Scientist: The target is the Phage-Barnase-EndoU-ColicinE5/D-RelE like nuclease 2 domain-containing protein, from bacteria: MFSVNKVPIRLTEKQWGHIIKRHPELKGQKEKITETISEPDFIQEGDEGTFISIRHYSKTPLTEKYCIVVYREVNKQEGFVITAYFATKPVKWRRTLWKR

The starting design is a 93-residue minibinder: SLEEEEEEENRRFFRRQVRKARRKLRKSKKVSKRVKRKARRFIDLAEEFDFLWVIIKMLDWLGSDDDDEDAVFDAMEDAERLARAERRRRRAQ

Computed backbone of the complex, before any changes:
Amino acid sequence: MFSVNKVPIRLTEKQWGHIIKRHPELKGQKEKITETISEPDFIQEGDEGTFISIRHYSKTPLTEKYCIVVYREVNKQEGFVITAYFATKPVKWRRTLWKR
Amino acid sequence: SLEEEEEEENRRFFRRQVRKARRKLRKSKKVSKRVKRKARRFIDLAEEFDFLWVIIKMLDWLGSDDDDEDAVFDAMEDAERLARAERRRRRAQ
């Protein structure tokens, strides 16, 4: 998958296994991670140079309707997913780096 | 391998975020002792089960002046539910 900066972002099967083990609600929701990185509603600045891609969904396994994906761009040629989860709303204080 | 390097980087990032959350919670002047004890319990839970998302939500709460305390504690209840489910799976194996 590609970030909005055209950087290839990888989610290995091993990392996906770690994510769903710790976030069982994401089982069957891998496509939301791809969509949120590639076509987010907006991107917030994360800690230590990470990016937080955010996309609203009308239907999720929880009452929380925002898909949140934390990822890193190592350089212009590669990046990887750190974690993902659902949230009720994004925080207000993080700087917005990109909007749709 | 790239997968092994990514896993190691993710574990280091997680550990740094846990330490940061503990430090910010300890230093907070606006959070009562009772709430600090509750929040520390959830940081410990997140560390036990590698719930990075809990740590991120905790950091977001601690970084805001007027953050919604109810929203962060709702997330912690979700984390506790997931931890209980994981413990049940471990006992059934």

Where does it sit?

Colleague: Its first helix crosses the target's Phe80 and Ile82, flanked by charged residues such as Arg10, Lys14, Asp47 and Glu48. Its third helix and the preceding loop run from the target's Arg22 and His23 past Tyr85 to Trp93. All structures and outcomes here are computed estimates, and none has been measured.

Scientist: Is binding preserved with aspartate in place of the binder's Glu6?

Colleague: Preserved and improved, by prediction. This first-helix residue keeps its salt bridge to the target's Arg10 and its contact with Phe80, while packing less against Arg10. The shorter acid may fit more neatly. This mutant becomes the current lead.

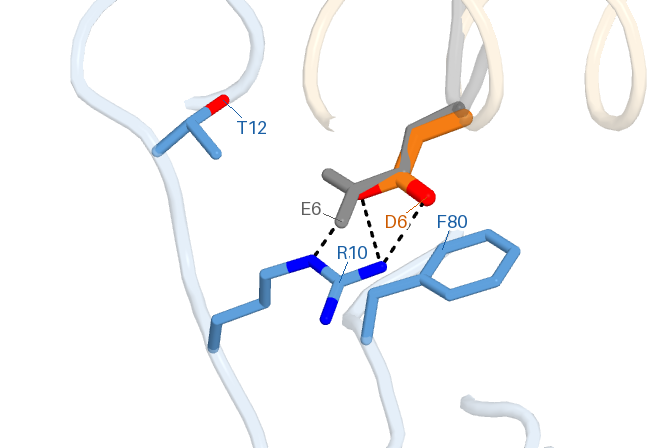
Aspartate in place of Glu6 near Arg10 and Phe80, with the old side chain gray, the new one orange and target residues blue. Throughout, dashed lines are the polar contacts of just the one model drawn; the text goes by what most predictions agree on, which may be fewer bonds.

Scientist: Does methionine in place of Phe13 strengthen binding?

Colleague: No, predicted binding gets weaker. From the first helix, the ring covers the target's Asp47, Glu48, Thr50 and Ile82. Methionine keeps only Glu48 and Ile82, suggesting this patch needs a broad side chain.

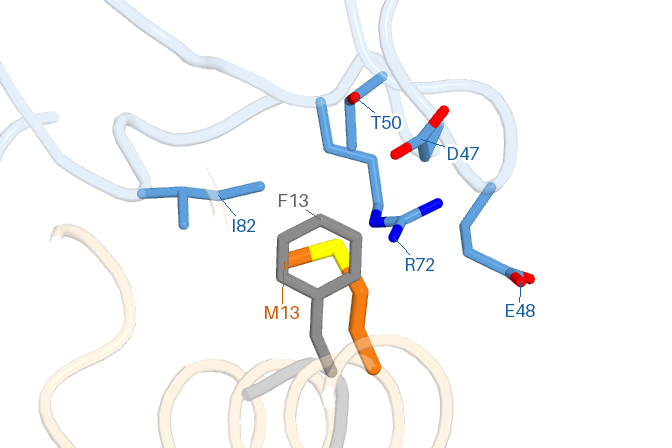
Methionine in place of Phe13, with the target's Asp47, Glu48, Thr50 and Ile82.

Scientist: Do phenylalanine in place of Trp53 and aspartate in place of Gly63, both in the third helix, make a better or worse binder?

Colleague: A far worse one, as modelled, with no reliable placement on the target. Tryptophan lies against the target's His23 and Tyr85 and hydrogen-bonds to His23, which phenylalanine's side chain cannot do. Gly63 only grazes the target's Trp93. Either replacement could be responsible.

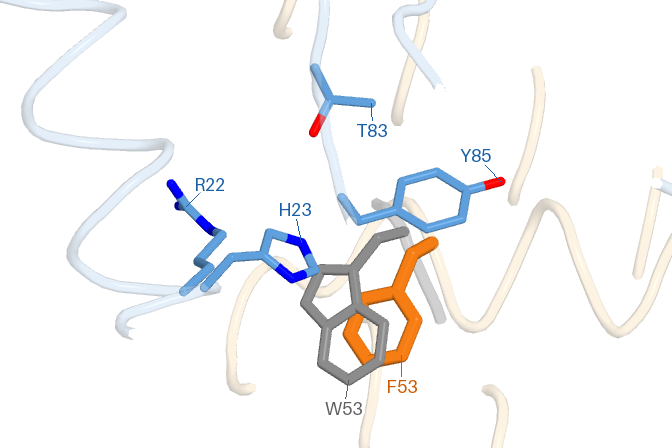
Phenylalanine in place of Trp53, with the target's Arg22, His23 and Tyr85.

Scientist: Which way does affinity move with isoleucine in place of Asn10, lysine in place of Arg16 and glutamate in place of Gly63?

Colleague: Upward, in the prediction. Asparagine touches the target's Ile82, while isoleucine also reaches Gln15 and Phe80, suiting that largely nonpolar patch. Lysine keeps the salt bridge to the target's Glu48 without arginine's close approach to the like-charged Arg72. Glutamate rests against the target's Trp93. All three carry forward, though this mutant cannot apportion credit.

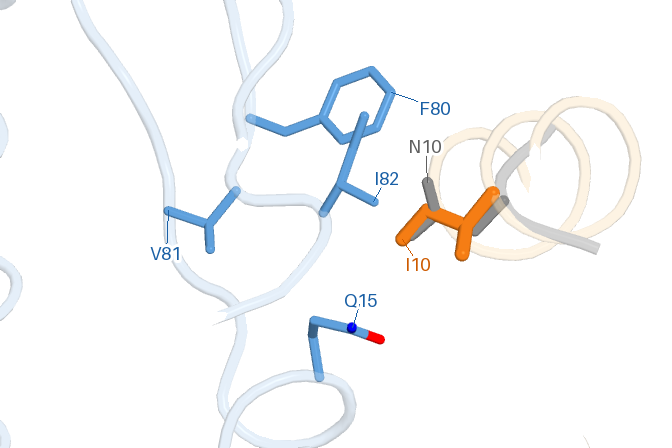
Isoleucine in place of Asn10, with the target's Gln15, Phe80 and Ile82.

Scientist: Does binding survive proline in place of Trp53 and serine in place of Asp60?

Colleague: It is predicted to be reduced. Proline still meets the target's His23 and touches Tyr85, but may strain the third helix. Serine gives up aspartate's salt bridge to the target's Arg94 and most of its contact with Val91. Both could matter.

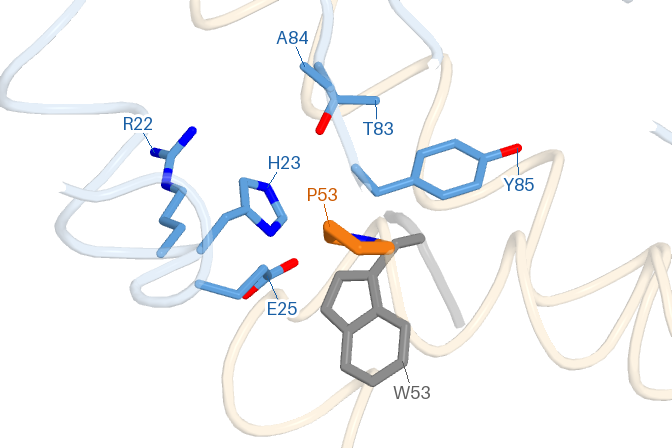
Proline in place of Trp53, with the target's Arg22, His23 and Tyr85.

Scientist: Is binding stronger with aspartate in place of Glu3, histidine in place of Asp50 and serine in place of Leu52?

Colleague: No, computed binding is much weaker. Aspartate adds a hydrogen bond to the target's Thr12, and histidine keeps the loop's backbone bond to the target's Arg22, though the binder's Phe49 loses its own. Serine trades leucine's packing against the target's Thr83 for a hydrogen bond, perhaps a poor exchange, but the effects are entangled.

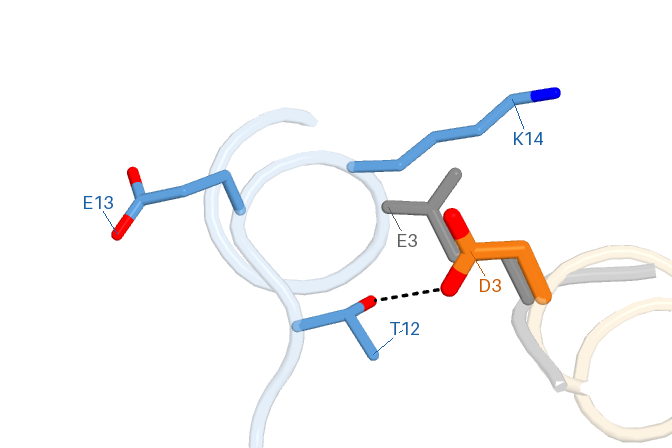
Aspartate in place of Glu3, with the target's Thr12 and Lys14.

Scientist: Better or worse with isoleucine in place of Asp6, phenylalanine in place of Ile10 and phenylalanine in place of Lys57?

Colleague: Far worse, by prediction, and the binder shifts. Position 6 loses its salt bridge to the target's Arg10. The ring at 10 leaves the target's Gln15 and Phe80 for Arg22 and Thr83, retaining Ile82, and position 57 loses its faint contact with the target's Tyr85. The binder's Phe13 also slips off the target's Glu48 and Thr50, so the replacements together seem to dislodge the first helix.

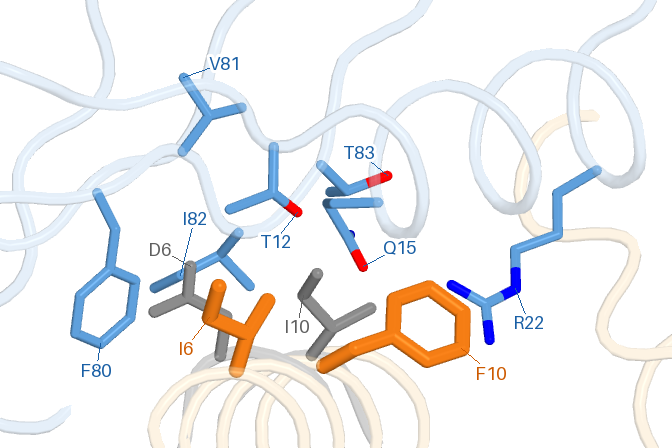
Phenylalanine in place of Ile10 and isoleucine in place of Asp6 near the target's Gln15, Arg22, Phe80 and Ile82, with the old binder superimposed on the new pose.

Scientist: Where does affinity go with methionine in place of Gln17?

Colleague: Predicted affinity rises, making this the current lead. Methionine stays against the target's Asp47 without glutamine's hydrogen bond, and the binder's neighbouring Lys16 loses its salt bridge to the target's Glu48. Those contacts don't explain the gain.

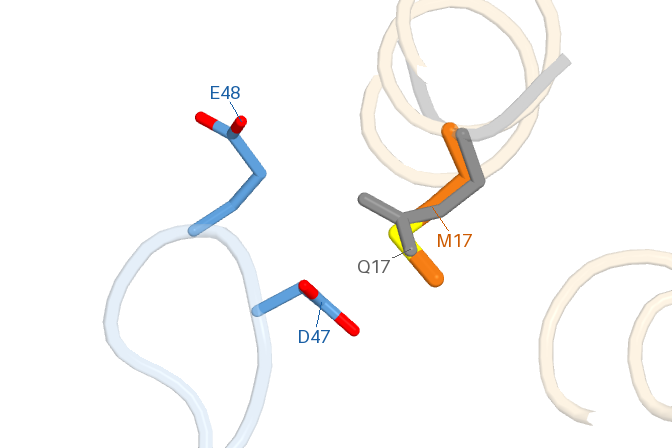
Methionine in place of Gln17, with the target's Asp47 and Glu48.

Scientist: Is binding preserved with asparagine in place of Trp53?

Colleague: No, it is expected to drop. In the current lead, tryptophan spans the target's Arg22, His23 and Tyr85, while asparagine reaches only His23. The large ring probably matters, consistent with the phenylalanine and proline mutants.

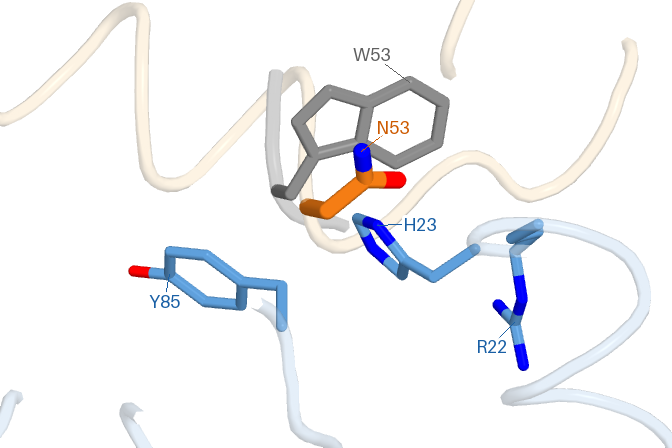
Asparagine in place of Trp53, with the target's Arg22, His23 and Tyr85.

Scientist: Do serine in place of Glu3, leucine in place of Asp6 and tryptophan in place of Phe51 strengthen binding?

Colleague: No, predicted binding is far weaker, and no trustworthy bound arrangement emerges. The original residues touch the target's Thr12, Arg10 and Phe80, and Arg22, respectively. Leucine cannot form a salt bridge with Arg10, but it may not be the only problem.

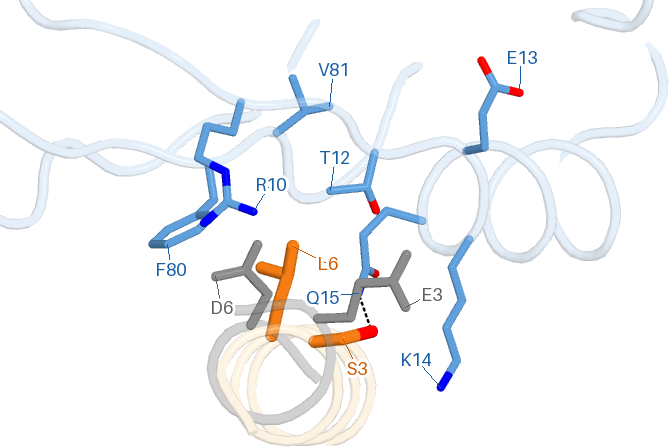
Leucine in place of Asp6 and serine in place of Glu3, with the target's Arg10, Thr12 and Phe80.

Scientist: Does tyrosine in place of Leu52 make a better or worse binder?

Colleague: A much worse one, as computed. Both side chains meet the target's Thr83 from the start of the third helix, so the contacts leave this unexplained. With the serine mutant in mind, I suspect the spot needs something nonpolar and leucine-sized.

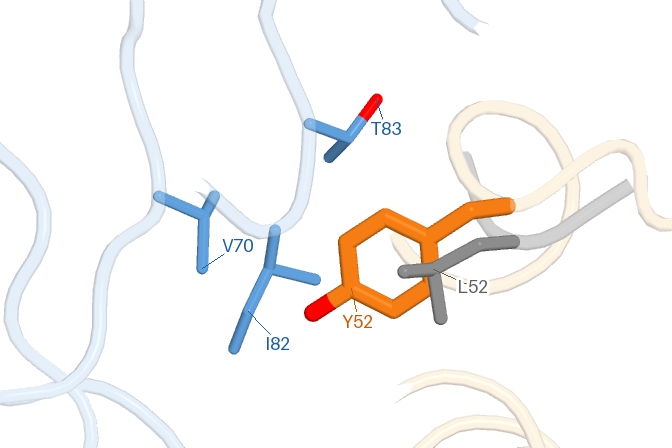
Tyrosine in place of Leu52, with the target's Val70, Ile82 and Thr83.

Scientist: Which way does affinity move with arginine in place of Glu86?

Colleague: Downward, in the prediction. This fourth-helix glutamate forms a salt bridge with the target's Lys21. Arginine instead puts positive charge beside Lys21 and Arg22, probably turning attraction into repulsion.

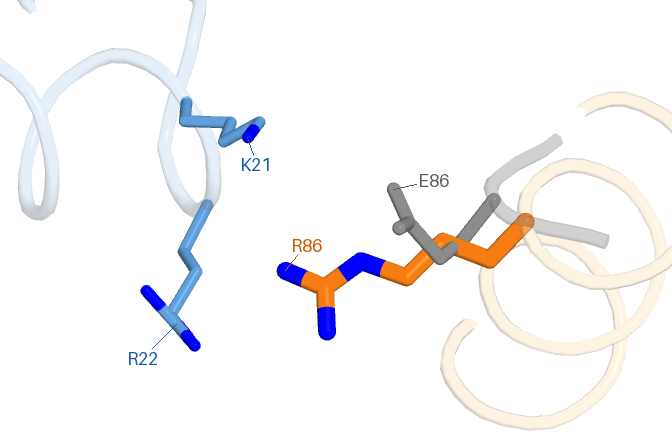
Arginine in place of Glu86, with the target's Lys21 and Arg22.

Scientist: Does binding hold with asparagine back in place of Ile10?

Colleague: No, modelled binding is reduced. Asparagine only skims the target's Gln15, Phe80 and Ile82, where isoleucine sits snugly. This reversal isolates isoleucine's benefit, which likely comes from nonpolar packing.

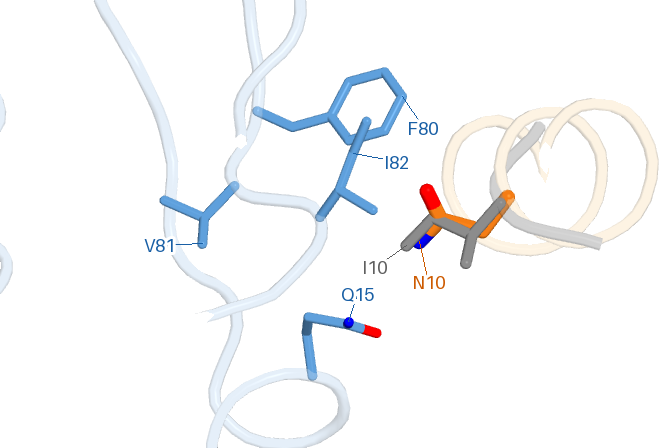
Asparagine in place of Ile10, with the target's Gln15, Phe80 and Ile82.

Scientist: Does aspartate in place of Glu7 strengthen binding?

Colleague: No, predicted binding stays about the same. Either acid lies against the target's Lys14 and forms a salt bridge, so length seems unimportant here. The current lead keeps glutamate.

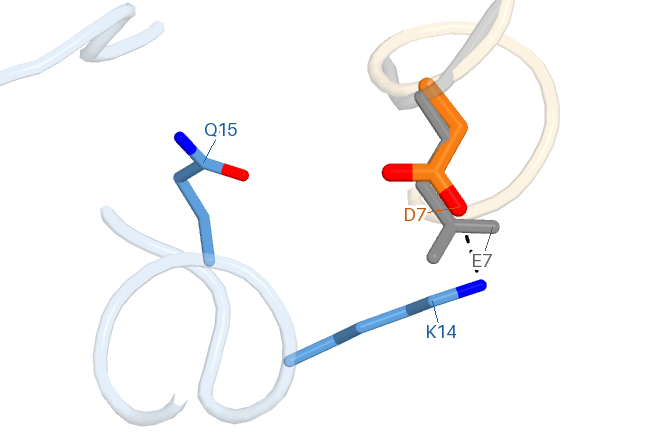
Aspartate in place of Glu7, with the target's Lys14 and Gln15.

Scientist: Better or worse with valine in place of Ile10 and tryptophan in place of Glu63?

Colleague: Much worse, by prediction. The smaller valine keeps the target's Ile82 but loses Gln15 and Phe80. Tryptophan contacts the target's Trp93, as glutamate does. Lost packing at 10 is a plausible cause, though tryptophan may contribute.

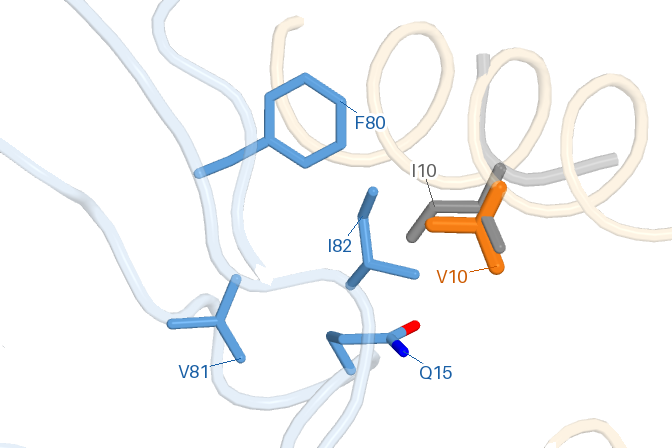
Valine in place of Ile10, with the target's Gln15, Phe80 and Ile82.

Scientist: Where does affinity go with valine in place of Glu3 and leucine in place of Ile10?

Colleague: Sharply downward, as modelled. Valine lets go of the target's Thr12, and leucine keeps Phe80 and Ile82 but misses Gln15. Isoleucine's shape may matter as well as its nonpolar character, although these replacements cannot be judged separately.

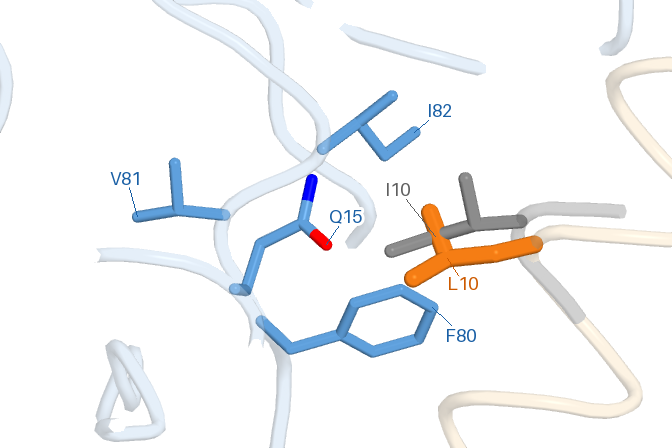
Leucine in place of Ile10, with the target's Gln15, Phe80 and Ile82.

Scientist: Is binding preserved with glycine in place of Asp68 and glutamine in place of Leu82?

Colleague: Preserved and improved, in the prediction. Leucine, in the fourth helix, just brushes the target's Lys21 and Arg22, whereas glutamine lies against Arg22 and hydrogen-bonds to its backbone. Neither residue at loop position 68 has a lasting target contact, but the binder's adjacent Asp67 gains a salt bridge to the target's Lys89. Either replacement could help, and both are kept.

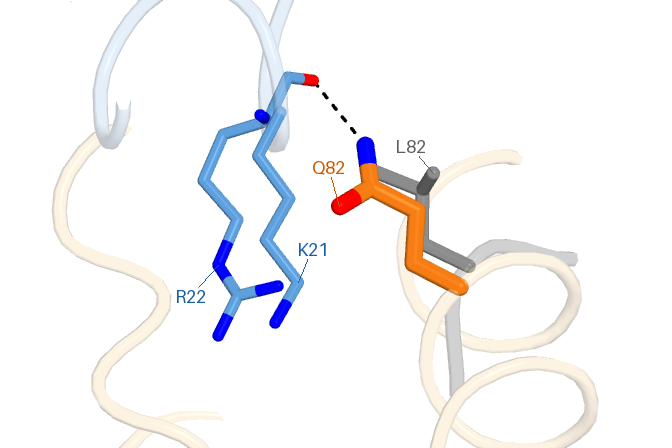
Glutamine in place of Leu82, with the target's Lys21 and Arg22.

Scientist: Which design is best overall?

Colleague: That mutant, which carries Asp6, Ile10, Lys16, Met17, Glu63, Gly68 and Gln82. It has a confidently modelled interface and is predicted to bind far better than the start. Its sequence is: SLEEEDEEEIRRFFRKMVRKARRKLRKSKKVSKRVKRKARRFIDLAEEFDFLWVIIKMLDWLESDDDGEDAVFDAMEDAERQARAERRRRRAQ

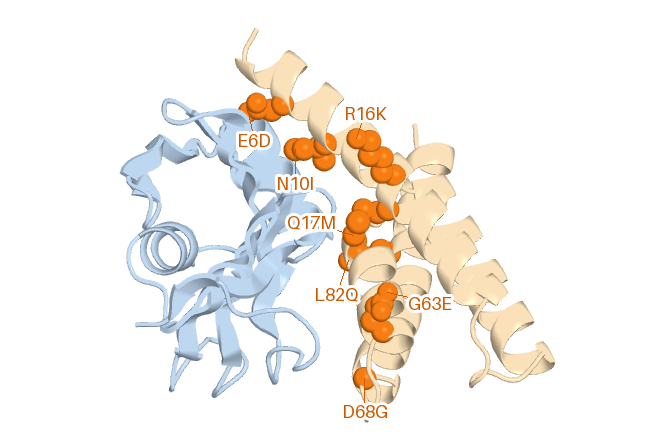
The final complex, with the target pale blue, the binder pale orange and side chains that differ from the start as orange spheres.

Scientist: What does this target want from a binder?

Colleague: The predictions favor well-fitted nonpolar side chains: isoleucine at 10 against the target's Phe80 and Ile82, phenylalanine at 13 beside it, leucine at 52 on the target's Thr83, and tryptophan at 53 across its Arg22, His23 and Tyr85. Methionine is preferred to glutamine at 17, for unclear reasons.

Around these, they favor acids facing the target's positive charges: aspartate at 6 for Arg10, either acid at 7 for Lys14, and glutamate at 86 for Lys21. Aspartate at 60 and glutamine at 82 also look useful, though neither changes alone in any mutant. The predictions argue against shrinking 13 or 53, putting tyrosine at 52, giving up isoleucine at 10, or placing positive charge at 86, next to the target's Lys21 and Arg22.